User: Which surface does this minibinder cover on its target, a bacterial SRPBCC domain-containing protein?

Target sequence: MGNSSSTFEVRVTREFPVPVDSAYAAWTTPELLMQWWGPLGFTCPVANLDVRVGGVSLVAMRAPAQFGGGDMFNTWTYTLVDPPNRLEFEMRFTDANGEAISPADVGIPAGVPDTVPHVVTFASVGEGGSRLSVTEYGYTVEEARDGSQAGLDQCLDKLATLLGDGSTAAVDTRR

Starting binder: MRKVYDFPYQVYRRAIERAKTKETLQEQLDFLEETYGPDAGLTPLEREQVNELKEELRERLRQ

In silico complex, binder last:
Amino acid sequence: MGNSSSTFEVRVTREFPVPVDSAYAAWTTPELLMQWWGPLGFTCPVANLDVRVGGVSLVAMRAPAQFGGGDMFNTWTYTLVDPPNRLEFEMRFTDANGEAISPADVGIPAGVPDTVPHVVTFASVGEGGSRLSVTEYGYTVEEARDGSQAGLDQCLDKLATLLGDGSTAAVDTRR
Amino acid sequence: MRKVYDFPYQVYRRAIERAKTKETLQEQLDFLEETYGPDAGLTPLEREQVNELKEELRERLRQ
């Protein structure tokens, strides 16, 4: 007799050769987020960020032009903002105006919830490095969780390239 | 065999199905080869999915 499990989590942890403040800035600075958000092959044309408790960011990922070039919008509604160590937000699928839509209406597989809570943590490691952990909650189908985790892994590969090739070092965040 | 449903894979598959010219198919194949090369860090399943798409494109281009 098989019991349906309640929910499945995405959980990804990465280390970067940059301080925590730089890793945090990559999630909270529009021009940085736009360089890495979206799975490999996708781009991020919209990052209207309002990083504060109760703030609502509007973010989009764009398919490659060769494959239709469509935009998928999300809102991130922050429930905790603790710079530079922690962000918590609830992600929803939306239209371009930030109005909620059903994930199914944009081709998202069954088992992805209407609201996806995120916890993002940043910790110092070693000399000048950082550890990022991302946890997502609420997936009701294991395959949907696996697909979302693969997409996040690809985003974080792009982030690793951004942080590791010195692109963020050209951005003076101290000013 | 159980396949993992992946949002980017379905986007790519639908666009390939709708492609109407060999020029479009070639652009799609070139993009996949350039974007998902050996150093892209794909999982084995993701690599299998990309290879499946590329093989379908190559077959369509031979017709």

Expert: It covers a largely nonpolar patch of target loops, Pro39 to Phe42 and Pro64 to Phe67, along with nearby Met72 and Ile108. The binder's first two helices supply most of the packing, while Glu46 in its third helix hydrogen bonds to Gln154 on a target helix. All structures and binding effects here are computed predictions, not measurements.

User: Taking that binder as the reference, what do p.Lys3Glu and p.Asp6Pro do?

Expert: Predicted affinity rises, and this variant becomes the reference. Binder Lys3 only grazes target Glu143, and Glu3 has no steady contact. Pro6 brushes target Pro109 and Gly147, where Asp6 brushes Gly147 and Ala150, and neighbouring Phe7 gains target Pro39. Proline may steady the start of the first helix, though either mutation could be responsible.

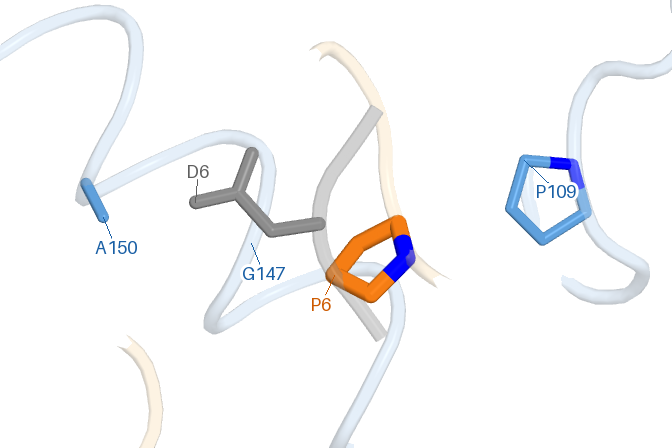
The p.Asp6Pro site, old side chain in gray and new in orange, with target Pro109, Gly147 and Ala150 in blue. The close-ups each come from a single predicted structure, whose polar contacts are dashed; the text goes by what most predictions agree on, which may be fewer bonds.

User: What about p.Pro8Met with p.Glu46Tyr?

Expert: The ranking is about level, so the reference stays. Met8 packs against target Pro39 and Phe42 just as proline does. Tyr46 lies against target Gln154 without glutamate's hydrogen bond or its contact with Ala150. Binder Tyr9 also loses a hydrogen bond to Gln154, while Val4 gains target Glu143, so the changes may offset one another.

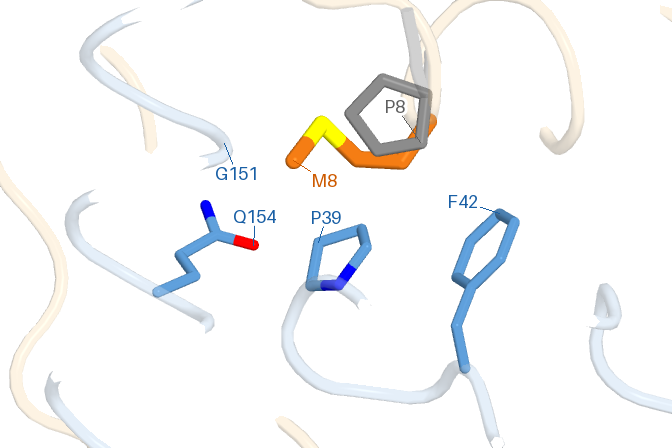
The p.Pro8Met site with target Pro39, Phe42, Gly151 and Gln154.

User: How does p.Phe7Tyr with p.Ala40Phe fare?

Expert: It ranks lower. Tyr7 keeps phenylalanine's target partners, Pro39, Phe42, Met61 and Met72, and adds Ile108. Binder Phe40 packs on target Leu40, which alanine hardly reaches, but binder Ile16 loses target Phe67. A hydroxyl may be unwelcome in the greasy site around position 7, or the bulk at 40 may unsettle the fit.

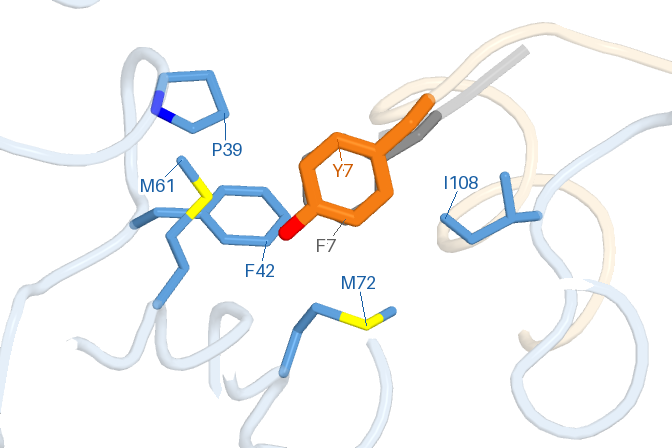
The p.Phe7Tyr site with target Pro39, Phe42, Met61, Met72 and Ile108.

User: And p.Tyr5Ile with p.Phe7His?

Expert: Predicted affinity falls. Ile5, like tyrosine, only skims target Pro109. His7 touches target Met72 and Ile108 but gives up Pro39, Phe42 and Met61. The smaller, more polar ring is the likelier cause, since it covers less of this hydrophobic surface.

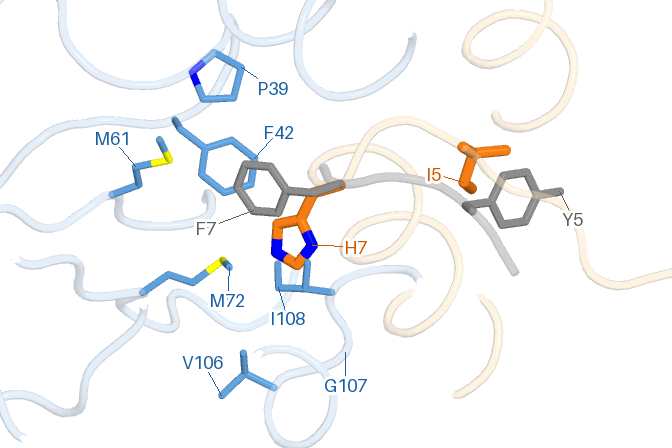
The p.Phe7His and p.Tyr5Ile sites with target residues including Pro39, Phe42, Met61, Met72 and Ile108.

User: What happens with p.Arg2Lys, p.Arg18Ala and p.Leu45Glu?

Expert: The variant ranks far lower. None of these positions has a steady target contact before or after, and binder Pro6 even gains target Ala150, so the contacts do not explain the drop. An effect on the binder's own fold is possible.

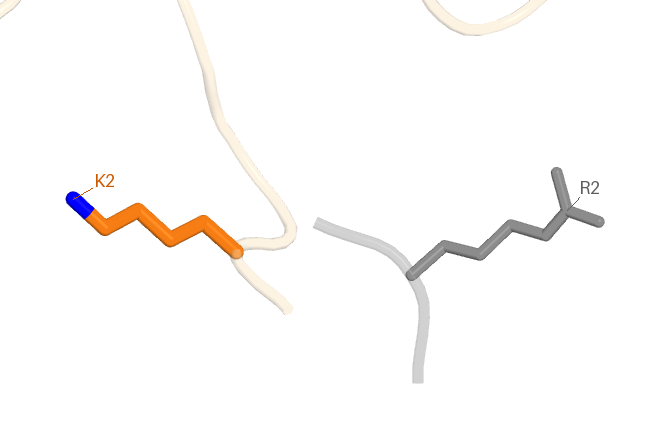
The p.Arg2Lys site, with no target residue near enough to draw.

User: Suppose p.Arg2Lys comes with p.Lys54Ile and p.Glu56Met instead?

Expert: Predicted affinity is essentially unchanged, and the reference stands. Again, neither the old nor the new side chains steadily touch the target. Since Lys2 is tolerated here, the previous drop more likely involves position 18 or 45.

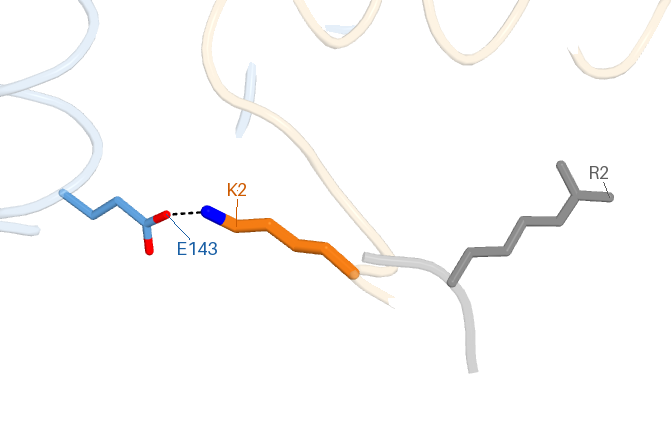
The p.Arg2Lys site with target Glu143.

User: What comes of p.Tyr5Pro, p.Pro8Val and p.Arg58Glu?

Expert: This variant ranks higher and becomes the reference. The binder shifts, and Pro5 packs against Ala150, Gly151 and Gln154 on the target helix, whereas Tyr5 merely grazes Pro109. Val8 keeps target Pro39 and Phe42, and position 58 stays off the interface. Binder Arg2 now lies on target Ala150 and Asp153 and forms a salt bridge with Asp157, though it also approaches the like-charged Arg14.

In exchange, binder Tyr9 loses its hydrogen bond to target Gln154, and Val11 and Tyr12 stop packing on target Phe42. A compact, rigid proline plausibly fits the flat surface that alanine and glycine offer, but the mutations are not tested separately.

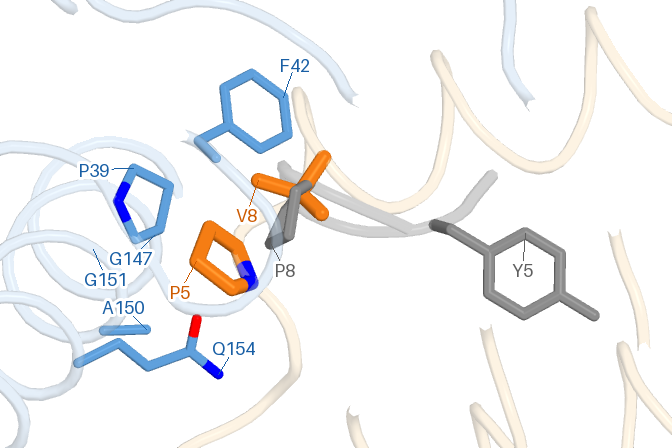
The p.Tyr5Pro and p.Pro8Val sites with target Pro39, Phe42, Gly147, Ala150, Gly151 and Gln154.

User: From there, what do p.Glu3Arg, p.Ala15Leu and p.Glu46Ser do?

Expert: Predicted affinity falls sharply. No reliable binding arrangement emerges, so only the old contacts are known: Glu3 skims target Gly147 and Ala150, Ala15 packs on Phe67, and Glu46 hydrogen bonds to Gln154. Leucine could crowd Phe67 and serine may be too short for that bond, but the cause is unresolved.

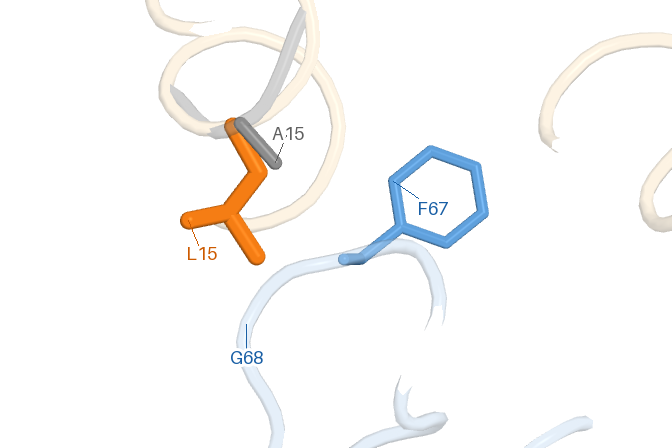
The p.Ala15Leu site, overlaid on the reference pose, with target Phe67 and Gly68.

User: How about p.Tyr12Trp, p.Glu27His and p.Leu32Tyr?

Expert: They rank far lower, and the binder's placement becomes uncertain. In the reference, Tyr12 packs on target Pro64 and Phe67, Leu32 also meets Phe67, and Glu27 just brushes Gln66. Larger rings at both 12 and 32 may overfill the space around Phe67.

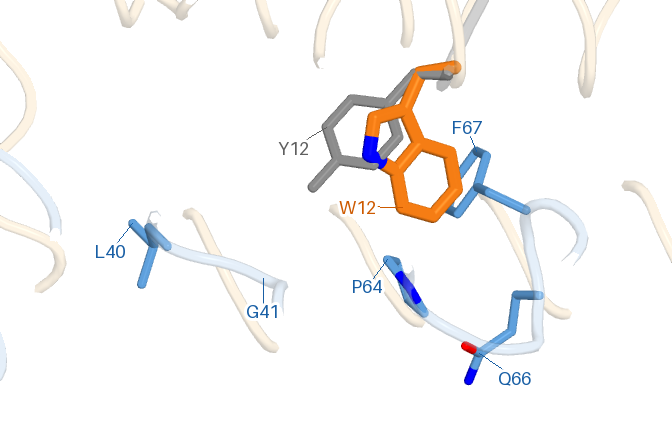
The p.Tyr12Trp site, overlaid on the reference pose, with target Leu40, Gly41, Pro64, Gln66 and Phe67.

User: What is the effect of p.Val8Pro, p.Glu27Ala and p.Glu46Gly?

Expert: There is a large fall in predicted affinity. Pro8 still packs on target Pro39 and Phe42, and Ala27 still grazes Gln66, but Gly46 has no side chain to bond with Gln154. The binder shifts, returning Val11 and Tyr12 to target Phe42 while Arg2 leaves Ala150 and Asp153. Proline at 8 is workable in the earlier references, so the trouble may be its new context or the helix-weakening glycine.

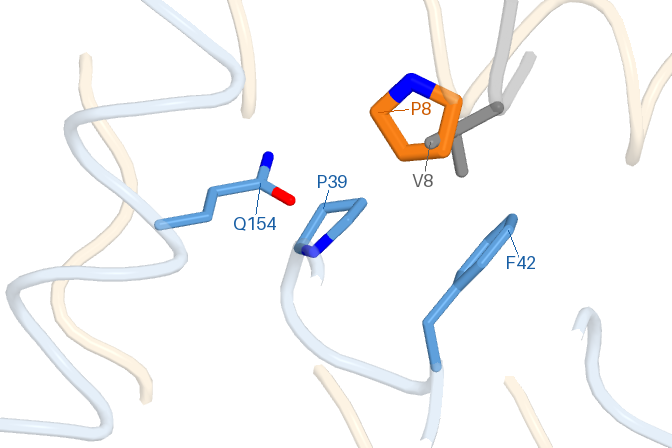
The p.Val8Pro site with target Pro39, Phe42 and Gln154.

User: And p.Pro5Tyr with p.Thr35Tyr?

Expert: This pair ranks much lower. Tyr5 trades proline's packing on target Ala150, Gly151 and Gln154 for a faint touch on Pro109, and binder Arg2 leaves the target helix as the pose moves. Tyr35 adds target Gly41 to threonine's contact with Leu40, and Tyr12 regains target Phe42, but these gains apparently do not compensate.

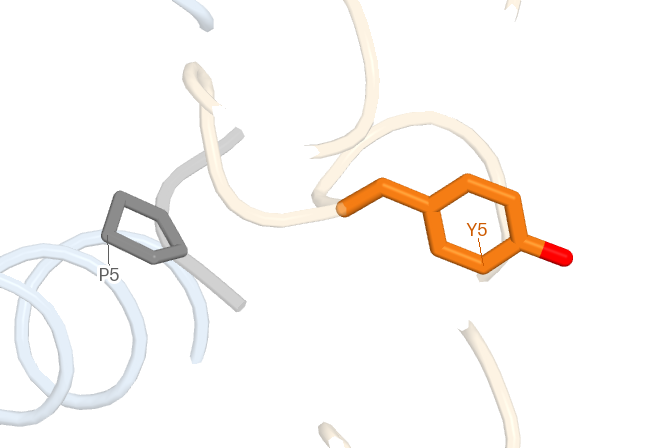
The p.Pro5Tyr site, with no target residue within drawing range.

User: Where do p.Gln28Val, p.Leu32Val and p.Glu46Thr land?

Expert: Far lower in the ranking, with no dependable model of the complex. In the reference, Gln28 hydrogen bonds to the backbone of target Gln66 and packs on Gln66 and Phe67, Leu32 meets Phe67, and Glu46 bonds to Gln154. The replacements are shorter and branch near the backbone, which could cost both reach and helix stability.

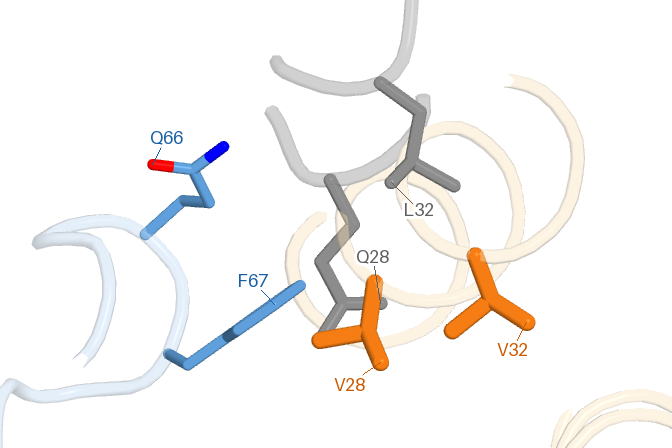
The p.Gln28Val and p.Leu32Val sites with target Gln66 and Phe67.

User: What about p.Arg2Leu with p.Leu32Lys?

Expert: Predicted affinity falls steeply, and the prediction settles on no clear pose. Leucine cannot reproduce binder Arg2's salt bridge to target Asp157, and lysine puts a charge where Leu32 packs on target Phe67. Either could be damaging.

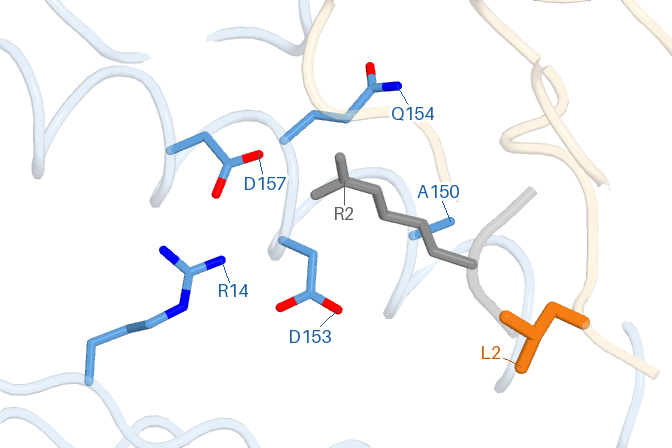
The p.Arg2Leu site, overlaid on the reference pose, with target Arg14, Ala150, Asp153, Gln154 and Asp157.

User: How does p.Arg2Ile with p.Tyr9Phe compare?

Expert: It ranks lower. The pose changes, and Ile2 leaves arginine's site for target Met91, Phe93, Ile108, Val112 and Tyr139, while binder Met1 reaches target Trp37, Gly38 and Pro39. Position 9 has no steady contact either way. The salt bridge is gone, Pro5 loses target Gly151 and Gln154, and Pro6 loses Gly147, so the new hydrophobic packing seems a poor trade.

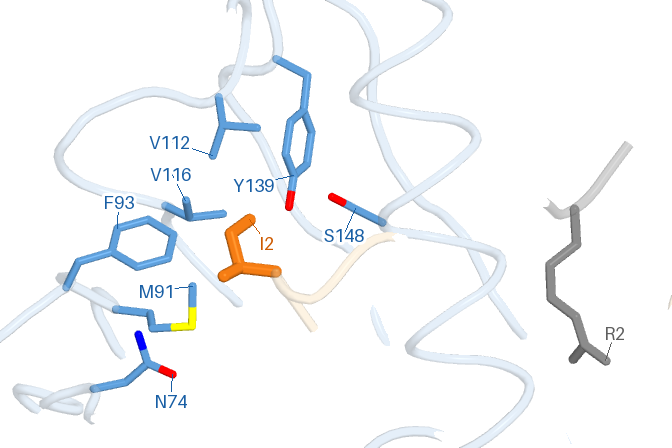
The p.Arg2Ile site with target residues including Met91, Phe93, Val112 and Tyr139.

User: And p.Arg2Met with p.Phe7Leu?

Expert: Predicted affinity falls. Met2 only brushes target Glu143, with no salt bridge. Leu7 keeps target Met61 and Met72 and adds Ile108, but loses Pro39 and Phe42. In the shifted pose, binder Pro5 also loses target Gln154, while Val4 gains Pro109 and Tyr12 gains Phe42. Both the missing charge and the missing ring are plausible causes.

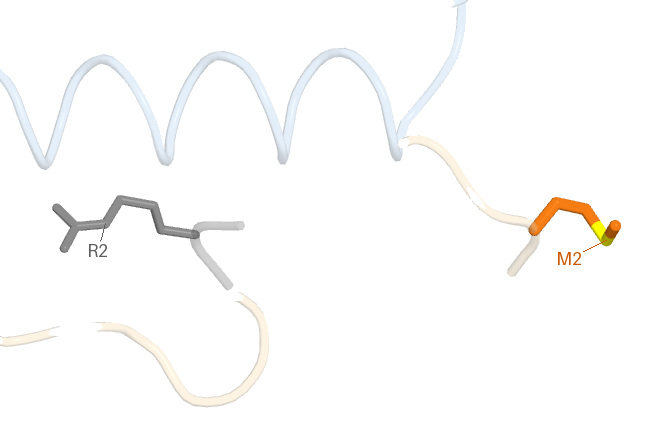
The p.Arg2Met site, with no target residue close enough to show.

User: What does p.Pro5Tyr do alongside p.Gln28Met?

Expert: The variant ranks lower. Met28 preserves the packing on target Gln66 and Phe67 but not the backbone hydrogen bond. Tyr5 again leaves the target helix and barely reaches Pro109, and binder Arg2 loses Ala150 and Asp153, although Val11 and Tyr12 regain target Phe42. This repeated pattern suggests that Pro5 helps position Arg2.

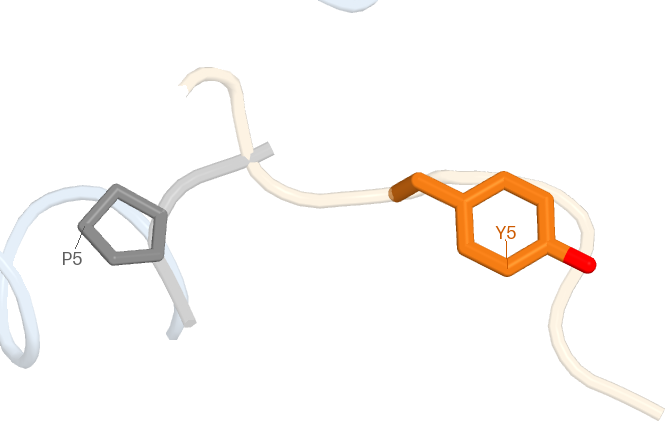
The p.Pro5Tyr site, with no target residue near enough to appear.

User: What follows from p.Val8Pro, p.Tyr9Phe and p.Val11Ile?

Expert: Predicted affinity falls a long way. Pro8 keeps target Phe42 but loses Pro39, and Phe9, like tyrosine, has no steady partner. Ile11 packs on target Phe42, which valine only grazes, yet binder Arg2 loses Ala150 and Asp153. Both variants restoring Pro8 displace Arg2, hinting that Val8 also supports its placement.

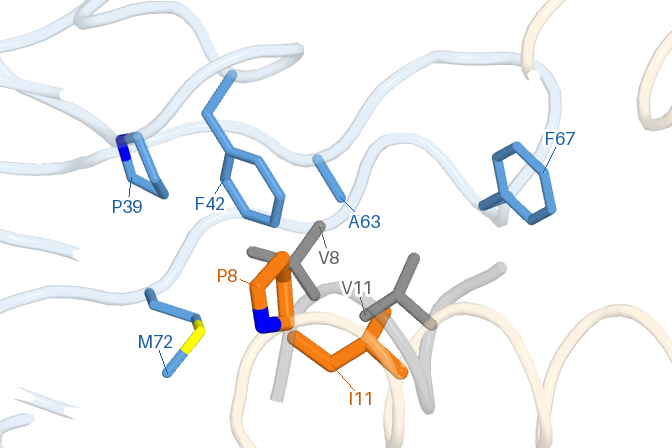
The p.Val11Ile and p.Val8Pro sites with target Pro39, Phe42, Ala63, Phe67 and Met72.

User: How do p.Ala15Thr, p.Glu27Tyr and p.Glu46Val fare?

Expert: They rank far lower and yield no trustworthy pose. Threonine adds bulk and polarity where Ala15 meets target Phe67, tyrosine replaces a glutamate that skims Gln66, and valine cannot make Glu46's hydrogen bond to Gln154. Their individual effects cannot be separated.

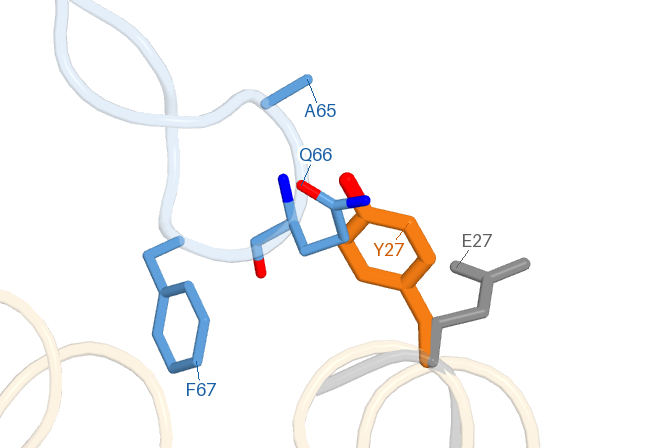
The p.Glu27Tyr site, overlaid on the reference pose, with target Ala65, Gln66 and Phe67.

User: Which design is best overall, and what does this target want from a binder?

Expert: The best carries p.Lys3Glu, p.Tyr5Pro, p.Asp6Pro, p.Pro8Val and p.Arg58Glu. It ranks far higher than the start, and its interface is predicted with confidence.

Final binder: MREVPPFVYQVYRRAIERAKTKETLQEQLDFLEETYGPDAGLTPLEREQVNELKEELEERLRQ

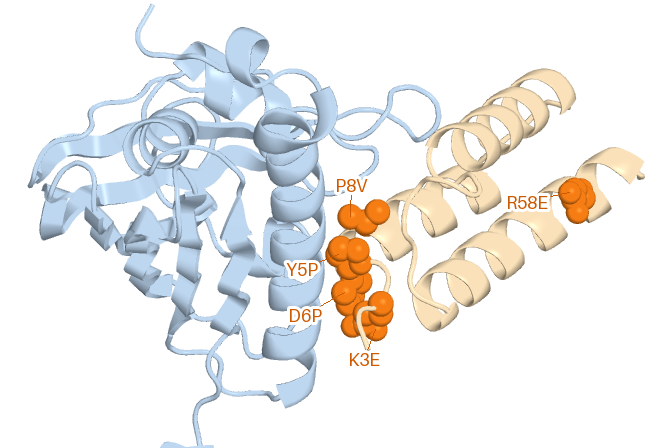
The whole final complex, target in pale blue and binder in pale orange, with side chains that differ from the start as orange spheres.

The predictions favor a nonpolar aromatic ring at binder position 7, where phenylalanine spans target Pro39, Phe42, Met61 and Met72, with Val8 beside it. They favor keeping binder Tyr12, Ala15, Ile16, Phe31 and Leu32 as a close hydrophobic fit around target Phe67. Binder Gln28 and Tyr36 supply hydrogen bonds to the backbone of target Gln66 and Leu40, and Thr35 packs on that leucine.

Along the target helix, they favor compact prolines at binder positions 5 and 6 and a positive Arg2 reaching target Asp157. Binder Glu46 bonds to target Gln154, although a variant with tyrosine there holds level in the earlier pose.

Because every variant combines mutations, the cautions are inferences. The predictions disfavor polar or smaller replacements for binder Phe7, extra bulk or charge around target Phe67, short side chains at binder 46 and, in the final pose, hydrophobic residues at 2 or a return to Tyr5 or Pro8. Added contacts tend not to pay when they pull the binder's N-terminal segment off the target helix.